A binder for this target has to satisfy two kinds of surface at once. One is a helix that shows a greasy face, and the other is a neighbouring strand edge where oily side chains alternate with polar and positively charged ones. A good design must bury enough hydrophobic bulk against the helix while still pairing with the strand's backbone and respecting its charges.

The target is a DUF1659 domain-containing protein from Peptostreptococcaceae: MPVNSIKTETSLRLRYSLGLDQNGIEKFQTKTIRNFRVNILDNDLYQFADMLSNLQENFLVSVNRIDNSILSE

The starting minibinder, 87 residues long, is the first template: DEKEAKKYLKKYLKMMKEMRKMLRELMAGDKENGSVDEMLENLEEEAIEKFLEYLNDSDKEKGDSEDFEKYLKKVMGDLFEFIFFED

Here is the predicted structure of the unmutated complex.
Amino acid sequence: MPVNSIKTETSLRLRYSLGLDQNGIEKFQTKTIRNFRVNILDNDLYQFADMLSNLQENFLVSVNRIDNSILSE
Amino acid sequence: DEKEAKKYLKKYLKMMKEMRKMLRELMAGDKENGSVDEMLENLEEEAIEKFLEYLNDSDKEKGDSEDFEKYLKKVMGDLFEFIFFED
């Protein structure tokens, strides 16, 4: 009874800095882009995130890949 | 000046076109690729419109490309949220 894992979705989660709040604490905004091809290379996903970051003013702090998989028999 | 702002607009549009080209390779599904691509194409037209609005504002200091660059990134960033990050 082996369990199979099938990747069904790849998403890009981008974290941007909004600067310091009134208490001197750095605030962040996290945003997700869905529906990337599941076989996409990390390098290409990062390059896309970098391109988008250059077209808007907030500083990109981190880039996360999120993969969702279905587990079944 | 106006000349420098126009140079930046051309650079910005080139970066958008390159991003669209890459996105077509990276997104799954023909329907979803077409919808996001069409929205981004509309944003290219919006960037041109923002440039024309920048030129027509008689109260603005003109000719400083840094002011236009900051302006464009701000307004386009808000529009990208509608396309990519609908919650």
């Amino acid at each position: 009874m082996p369990v199979n894992s099938i990747k069904t979705e790849t998403s890009l989660r981008l974290r941007y800095s909004l600067g310091l709040d009134q208490n001197g604490i750095e605030k962040f905004q996290t945003k997700t882009i869905r529906n990337f091809r599941v076989n996409i290379l990390d390098n290409d996903l990062y390059q896309f995130a970098d391109m988008l970051s250059n077209l808007q003013e907030n500083f990109l702090v981190s880039v996360n890949r999120i993969d969702n998989s279905i587990l079944s028999e | 000046d106006e000349k420098e702002a126009k140079k930046y607009l051309k650079k910005y549009l080139k970066m958008m076109k390159e991003m669209r080209k890459m996105l077509r390779e990276l997104m799954a599904g023909d329907k979803e690729n077409g919808s996001v691509d069409e929205m981004l194409e509309n944003l290219e037209e919006e960037a041109i419109e923002k440039f024309l609005e920048y030129l027509n504002d008689s109260d603005k200091e003109k000719g400083d490309s840094e002011d236009f660059e900051k302006y464009l990134k701000k307004v386009m960033g808000d529009l990208f949220e509608f396309i990519f990050f609908e919650d």

Every structure and every binding outcome here comes from computation, not from an experiment.

In the starting model, the binder's first helix lies along the target's F48, L52 and L55. Where that helix ends, L26, M27 and A28 meet the strand residues N35, F36 and R37. The binder's third helix and the tail after it cover the other side, near K31, I33 and Q56. Each step below tries mutations on the template, the best design so far.

Step 1: What if three large hydrophobic residues are exchanged, with M to L at position 22, M to A at position 27 and F to M at position 80?

Result: The trio is predicted to impair binding severely, so the template stays. In the template, M22 rests on D44, Q47 and F48, M27 covers N35 and F36, and F80 sits on L52 and L55. The mutant gets no reliable placement, so its contacts can't be read. Lost bulk, most of all at position 27, may contribute, but the three mutations aren't separated.

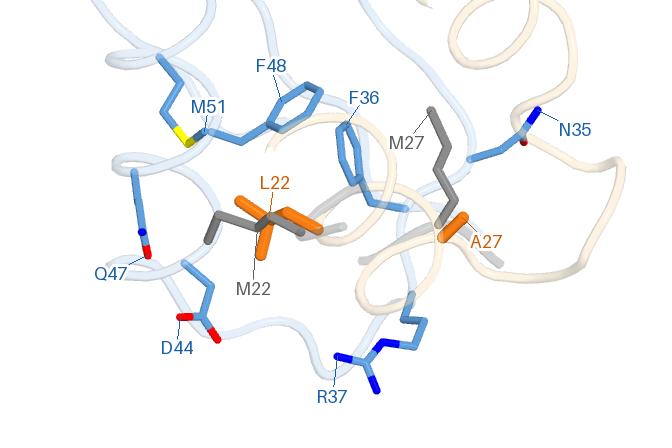
Close-up of M22L and M27A near target residues N35, F36, R37, D44, Q47, F48 and M51, with the old side chains in gray, the new ones in orange and the target in blue. Dashes in these pictures mark polar contacts in a single prediction; the text goes by what most predictions agree on, which may be fewer bonds.

Step 2: What do M to R at position 15, E to T at position 25 and L to V at position 26 do together along the first helix?

Result: This set is predicted to improve binding, and it becomes the new template. R15 only grazes N54 and L55, where M15 had rested on L55. T25 keeps the backbone hydrogen bond to R37 that E25 made. V26 still covers F36, I40 and F48 and keeps its backbone pairing with R37, but gives up D44. One possible reason is that removing E25's negative charge costs nothing here, since only its backbone was bonding. No single mutation can claim the gain.

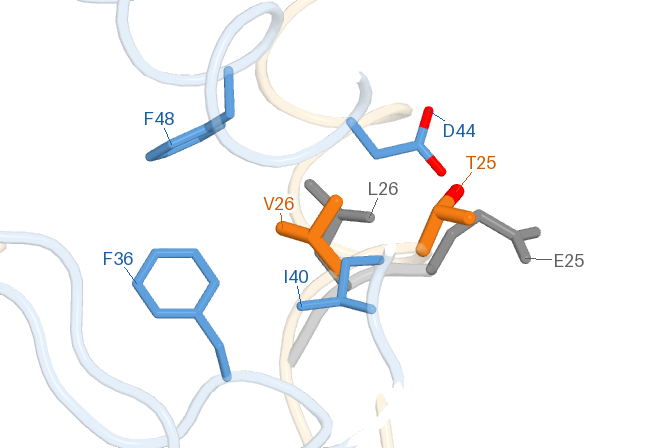
Close-up of L26V and E25T beside target residues F36, I40, D44 and F48.

Step 3: Does an aromatic ring suit the strand edge, with M to F at position 27, alongside D to G at position 1 and F to L at position 80?

Result: The calculation sees almost no difference, and the template is kept. F27 trades N35 for I33 and F48 while still touching F36, and L80 holds L52 and L55 just as F80 did. Residue 1 touches nothing in either version. Elsewhere, E86 gains contact with T32 and R34, while L23 loses F48 and T25 loses its bond to R37. These exchanges plausibly offset one another.

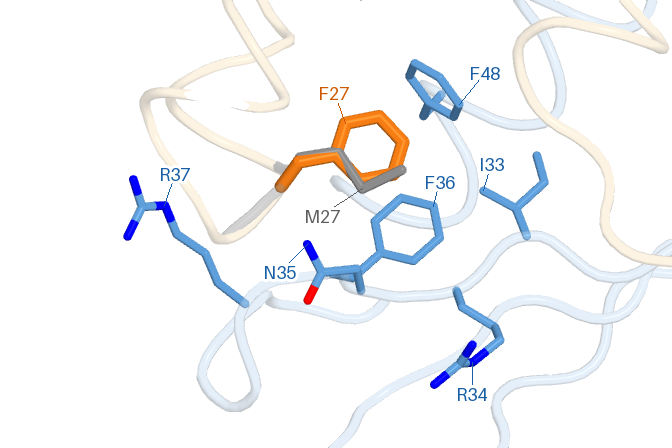
Close-up of M27F with target residues I33, R34, N35, F36, R37 and F48.

Step 4: Can the turn lose its only side-chain carbon, A to G at position 28, while E to R at position 18 reverses a charge?

Result: The pair is strongly disfavored by the calculation, and the template stands. A28 pairs backbone to backbone with N35 and touches R37, whereas E18 merely brushes M51. No dependable pose emerges for the mutant. Glycine's extra flexibility might loosen the turn, but the charge reversal could equally be to blame.

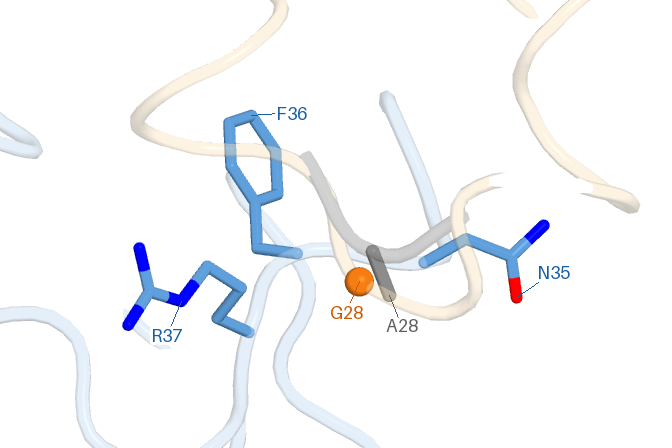
Close-up of A28G near target residues N35, F36 and R37.

Step 5: Will a hydroxyl be tolerated on the third helix, F to Y at position 80, together with K to R at position 73?

Result: It is expected to be a much weaker binder, so nothing is carried forward. F80 sits on the two leucine side chains L52 and L55, and K73 lies over Q56 and E57. The mutant's placement is too uncertain to compare. Since K73R keeps its positive charge, the polar hydroxyl set among leucines is one suspect, though not a proven one.

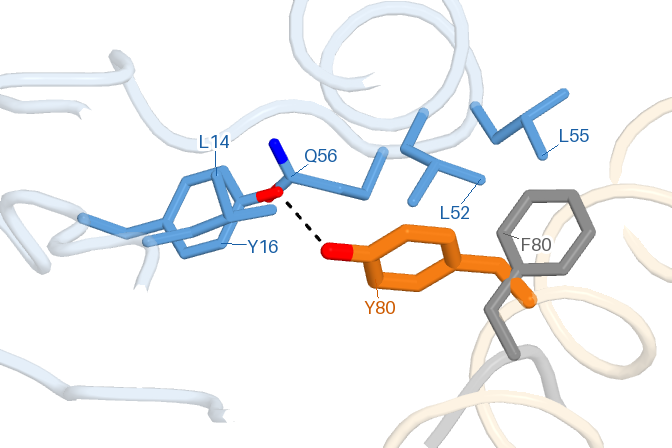
Close-up of F80Y with target residues L14, Y16, L52, L55 and Q56.

Step 6: What if a greasy contact turns small and polar, V to S at position 26, while M to F at position 76 adds a ring?

Result: Binding is predicted to suffer badly, and the template is unchanged. V26 covers F36, I40 and F48, while M76 only skims L55. With no trustworthy pose for the mutant, the cause stays open. Serine would offer those three hydrophobic residues much less than valine does, which may matter.

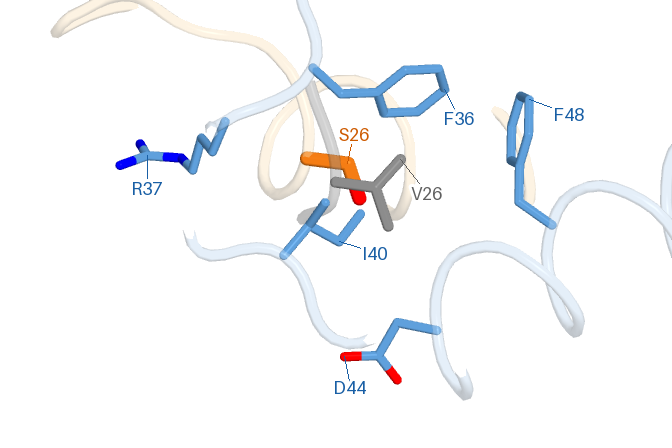
Close-up of V26S around target residues F36, R37, I40, D44 and F48.

Step 7: How do F to H at position 80 and F to M at position 85 fare, with both phenylalanines replaced at once?

Result: The double mutant is disfavored by a wide margin, and the template remains. H80 finds new partners, including a hydrogen bond to the target's Y16, but it leaves L52. M85 loses all of F85's contacts with K31, T32 and I33. K73 and E81 also let go of their neighbours. The likeliest reading is that one new polar bond can't repay so much lost contact.

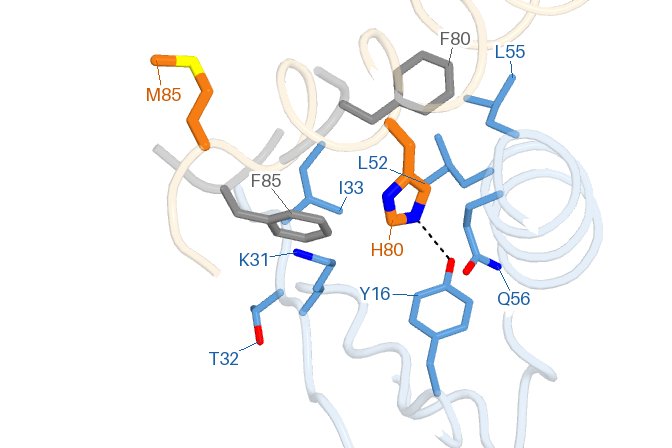
Close-up of F80H and F85M with target residues Y16, K31, T32, I33, L52, L55 and Q56.

Step 8: What follows from M to A at position 19, V to L at position 26 and M to L at position 27?

Result: This trio is expected to be a far weaker binder, so the template holds. L26 reproduces V26's contacts in full. A19, by contrast, only skims F48, M51 and L55 and no longer reaches L52, and L27 has just light touches along the strand. Alanine's small size probably leaves the greasy groove underfilled, although L27 may share the blame.

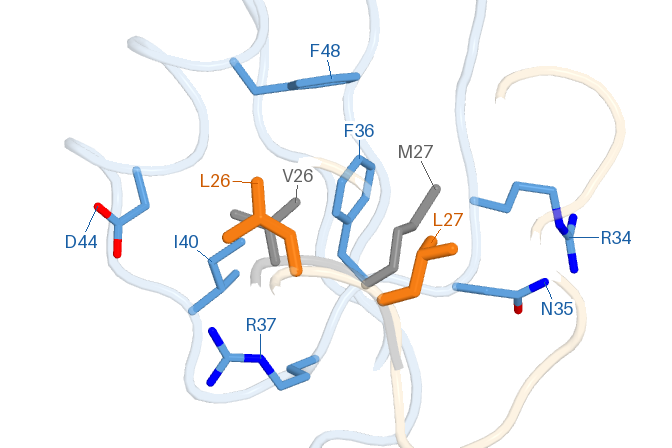
Close-up of V26L and M27L beside target residues R34, N35, F36, R37, I40, D44 and F48.

Step 9: Is there room for large rings, M to Y at position 19 and A to W at position 28?

Result: The calculation strongly disfavors the pair, and the template is retained. M19 fits against F48, M51, L52 and L55, and A28 sits close to N35 and R37. The mutant yields no settled pose. Crowding is a fair guess, since both side chains grow and tryptophan is vastly larger than alanine, but neither mutation is tested alone.

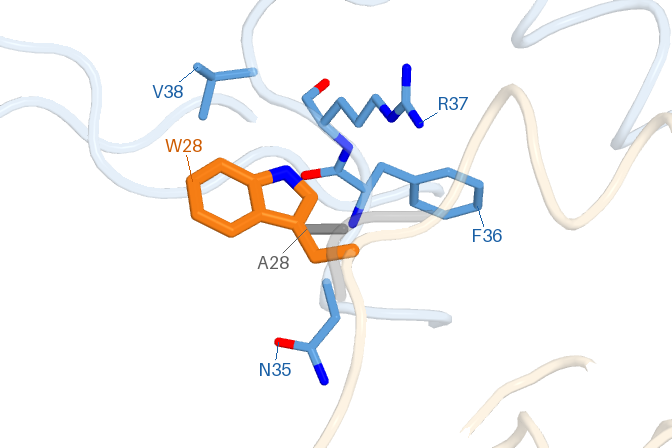
Close-up of A28W near target residues N35, F36, R37 and V38.

Step 10: Do two conservative swaps matter, L to V at position 23 and K to R at position 70?

Result: Predicted binding hardly moves, and the template is kept. V23 stays on F48 as L23 did. K70 had only a glancing contact with E57, and R70 has none. Both mutations preserve chemical character, which may be why so little changes.

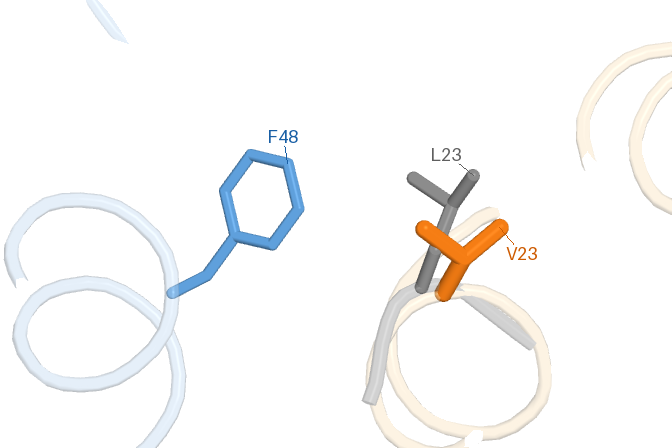
Close-up of L23V against target residue F48.

Step 11: What happens when L to V at position 23 is joined by E to Q at position 18 and M to Q at position 76?

Result: Binding is predicted to drop sharply, so the template stays. Q18 and Q76 actually settle more firmly on M51 and L55, and K73 gains a salt bridge with E57. Yet V23 now just skims F48, Y12 loses both its contact and its hydrogen bond at L55, and M16 leaves L55 too. The losses along the first helix may outweigh the gains.

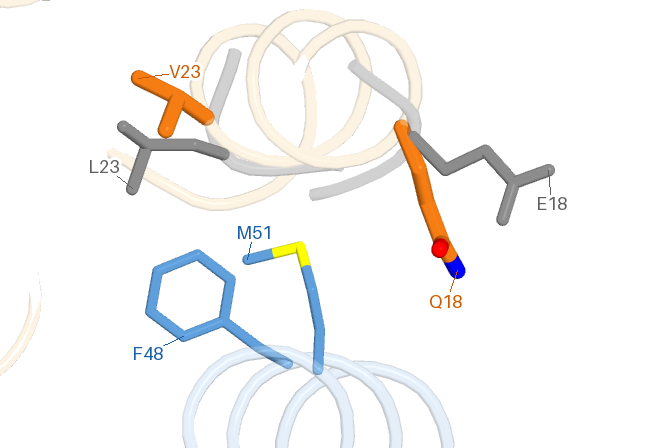
Close-up of L23V and E18Q with target residues F48 and M51.

Step 12: What do a ring on the first helix, M to F at position 22, and a small polar group on the third, G to T at position 77, add?

Result: The pair is predicted to improve binding, and it becomes the new template. F22 keeps all of M22's partners, D44, Q47, F48 and M51. T77 turns a faint touch on Q56 into real contact with Q56 and E57, plus a side-chain hydrogen bond to the backbone of E57. That new polar bond is a plausible contributor, but the credit can't be divided.

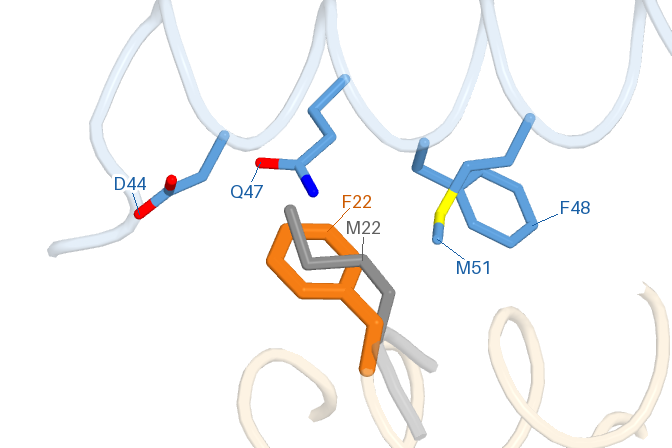
Close-up of M22F among target residues D44, Q47, F48 and M51.

Step 13: How does M to F at position 27 behave on this template, with K to D at position 3?

Result: The pair is expected to bind far more weakly, and the template is unchanged. M27 rests on N35 and F36, while K3 touches nothing on the target. The mutant has no pose firm enough to interpret, so the contacts leave the drop unexplained.

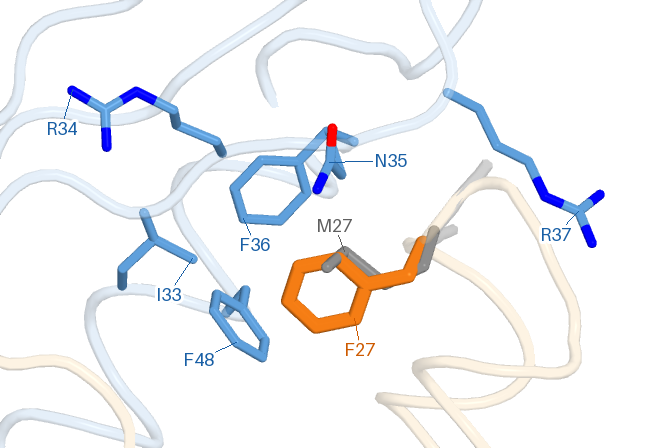
Close-up of M27F with target residues I33, R34, N35, F36, R37 and F48.

Step 14: Can the core be trimmed, L to V at position 23 and F to L at position 80, with D to N at position 64?

Result: The trio is predicted to impair binding, and it isn't adopted. L80 keeps F80's contacts with L52, L55 and Q56, but V23 loses F36 and holds only F48. Residue 64 makes no contact before or after. A28 also gives up part of its hold on N35. Reduced hydrophobic bulk at two positions may be the cause.

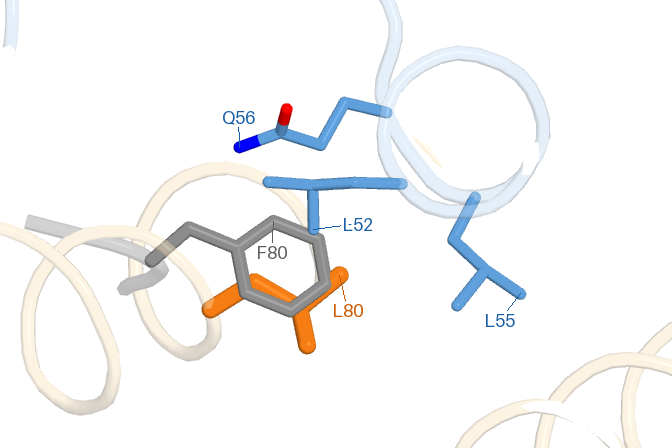
Close-up of F80L with target residues L52, L55 and Q56.

Step 15: Does M to F at position 27 fare differently beside M to L at position 19?

Result: The pair is disfavored by the calculation, and the template is kept. F27 gains I33 and a backbone hydrogen bond to R37 but leaves N35. L19 loses L52. A28 loosens from N35 as well, so the weaker grip on that residue may count against the pair.

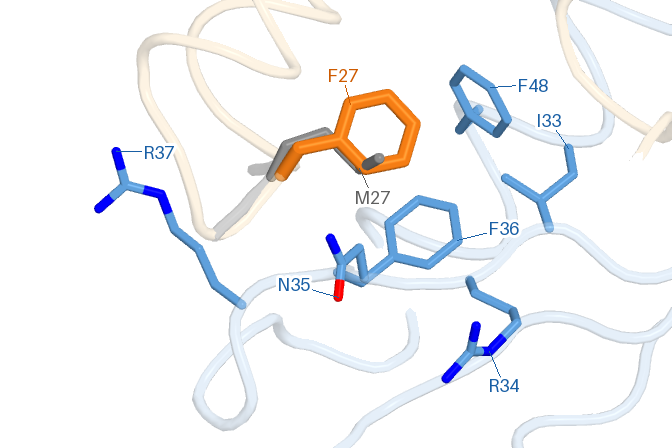
Close-up of M27F beside target residues I33, R34, N35, F36, R37 and F48.

Step 16: Are two lightly touching positions free to change, E to Q at position 18 and M to I at position 76?

Result: The answer is a large predicted loss, and the template stands. Both new side chains touch M51 and L55 as faintly as the old ones did. The visible losses lie elsewhere: Y12's hydrogen bond at L55, one of A28's to N35, and K74's contact with E57. Why these mutations would cause them isn't clear from the contacts.

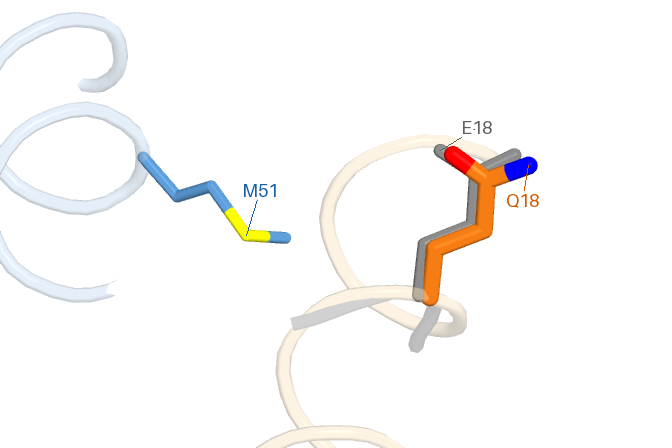
Close-up of E18Q near target residue M51.

Step 17: What if T to N at position 77 is paired with F to M at position 84?

Result: This is predicted to be a much weaker binder, so the template holds. N77 keeps Q56 but loses E57 and the hydrogen bond there. M84 merely grazes K31 and I33 and drops L52. The flexible methionine may fill this spot less well than the ring, but the two changes arrive together.

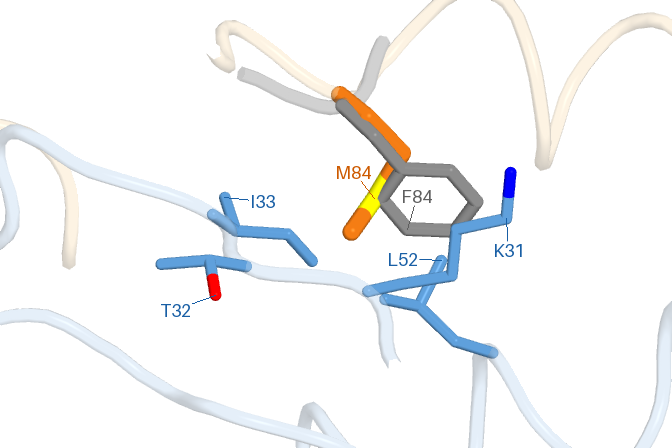
Close-up of F84M with target residues K31, T32, I33 and L52.

Step 18: Can the tail carry a positive charge, F to K at position 85, with A to V at position 5 and K to R at position 10?

Result: The calculation strongly disfavors the set, and the template is retained. F85 pairs backbone to backbone with T32 and rests on R34, but K85 has only a faint touch on Q29. Residues 5 and 10 contact nothing in either version. Repulsion between the new lysine and the positively charged R34 is a reasonable inference.

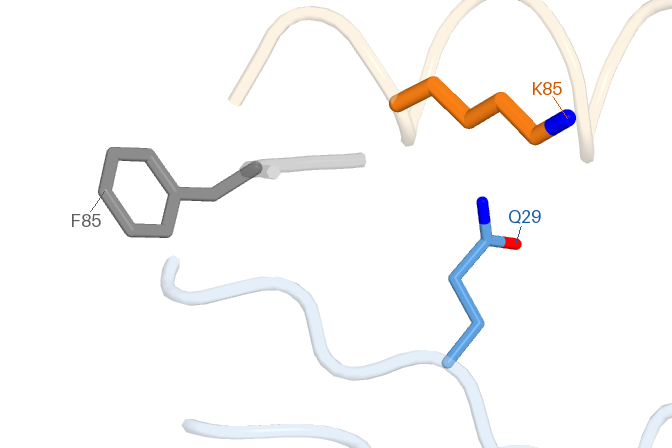
Close-up of F85K near target residue Q29, with the old binder laid onto the new pose.

The best design overall is therefore the template from step 12, which combines M15R, E25T, L26V, M22F and G77T: DEKEAKKYLKKYLKRMKEMRKFLRTVMAGDKENGSVDEMLENLEEEAIEKFLEYLNDSDKEKGDSEDFEKYLKKVMTDLFEFIFFED

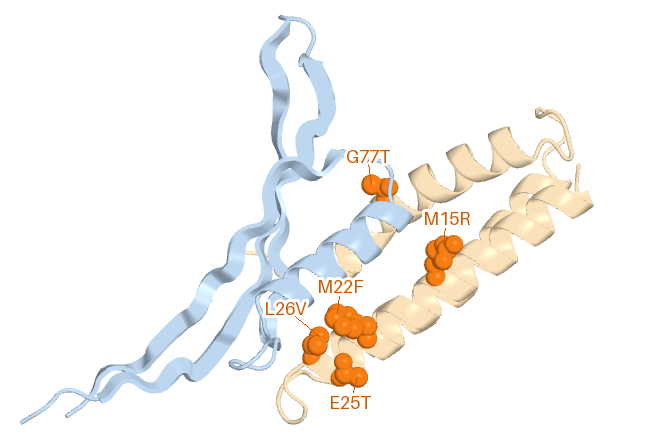
The whole final complex, with the target in pale blue, the binder in pale orange and the side chains that differ from the start as orange spheres.

What does this target want from a binder? The predictions favor a continuous hydrophobic face on the first helix. Position 19 calls for a long, greasy side chain over F48, M51, L52 and L55, and methionine outlasts alanine, tyrosine and leucine, though each was tried in company. Position 22 accepts phenylalanine. Position 23 tolerates valine in one pairing, but leucine remains the safer choice. Position 26 wants a hydrocarbon against F36 and I40, and the one set containing serine fails.

At the strand edge, the backbone does much of the work, pairing with N35, R37 and T32. The predictions favor keeping alanine at position 28, where sets with glycine and tryptophan both fail, and methionine at position 27, where phenylalanine at best breaks even.

On the third helix and the tail, phenylalanine is favored at positions 80, 84 and 85. Leucine at position 80 matches it once, while sets with methionine, tyrosine or histidine there do poorly. Threonine at position 77 suits the polar end near Q56 and E57, and a negative charge at position 81 suits K31.

What to avoid is less certain, because most mutations were tried in groups. The predictions advise against shrinking the greasy contacts, placing polar groups among them or adding positive charge near R34. They also urge caution at positions 18 and 76: their contacts look minor, yet every set that changes them is predicted to bind much worse.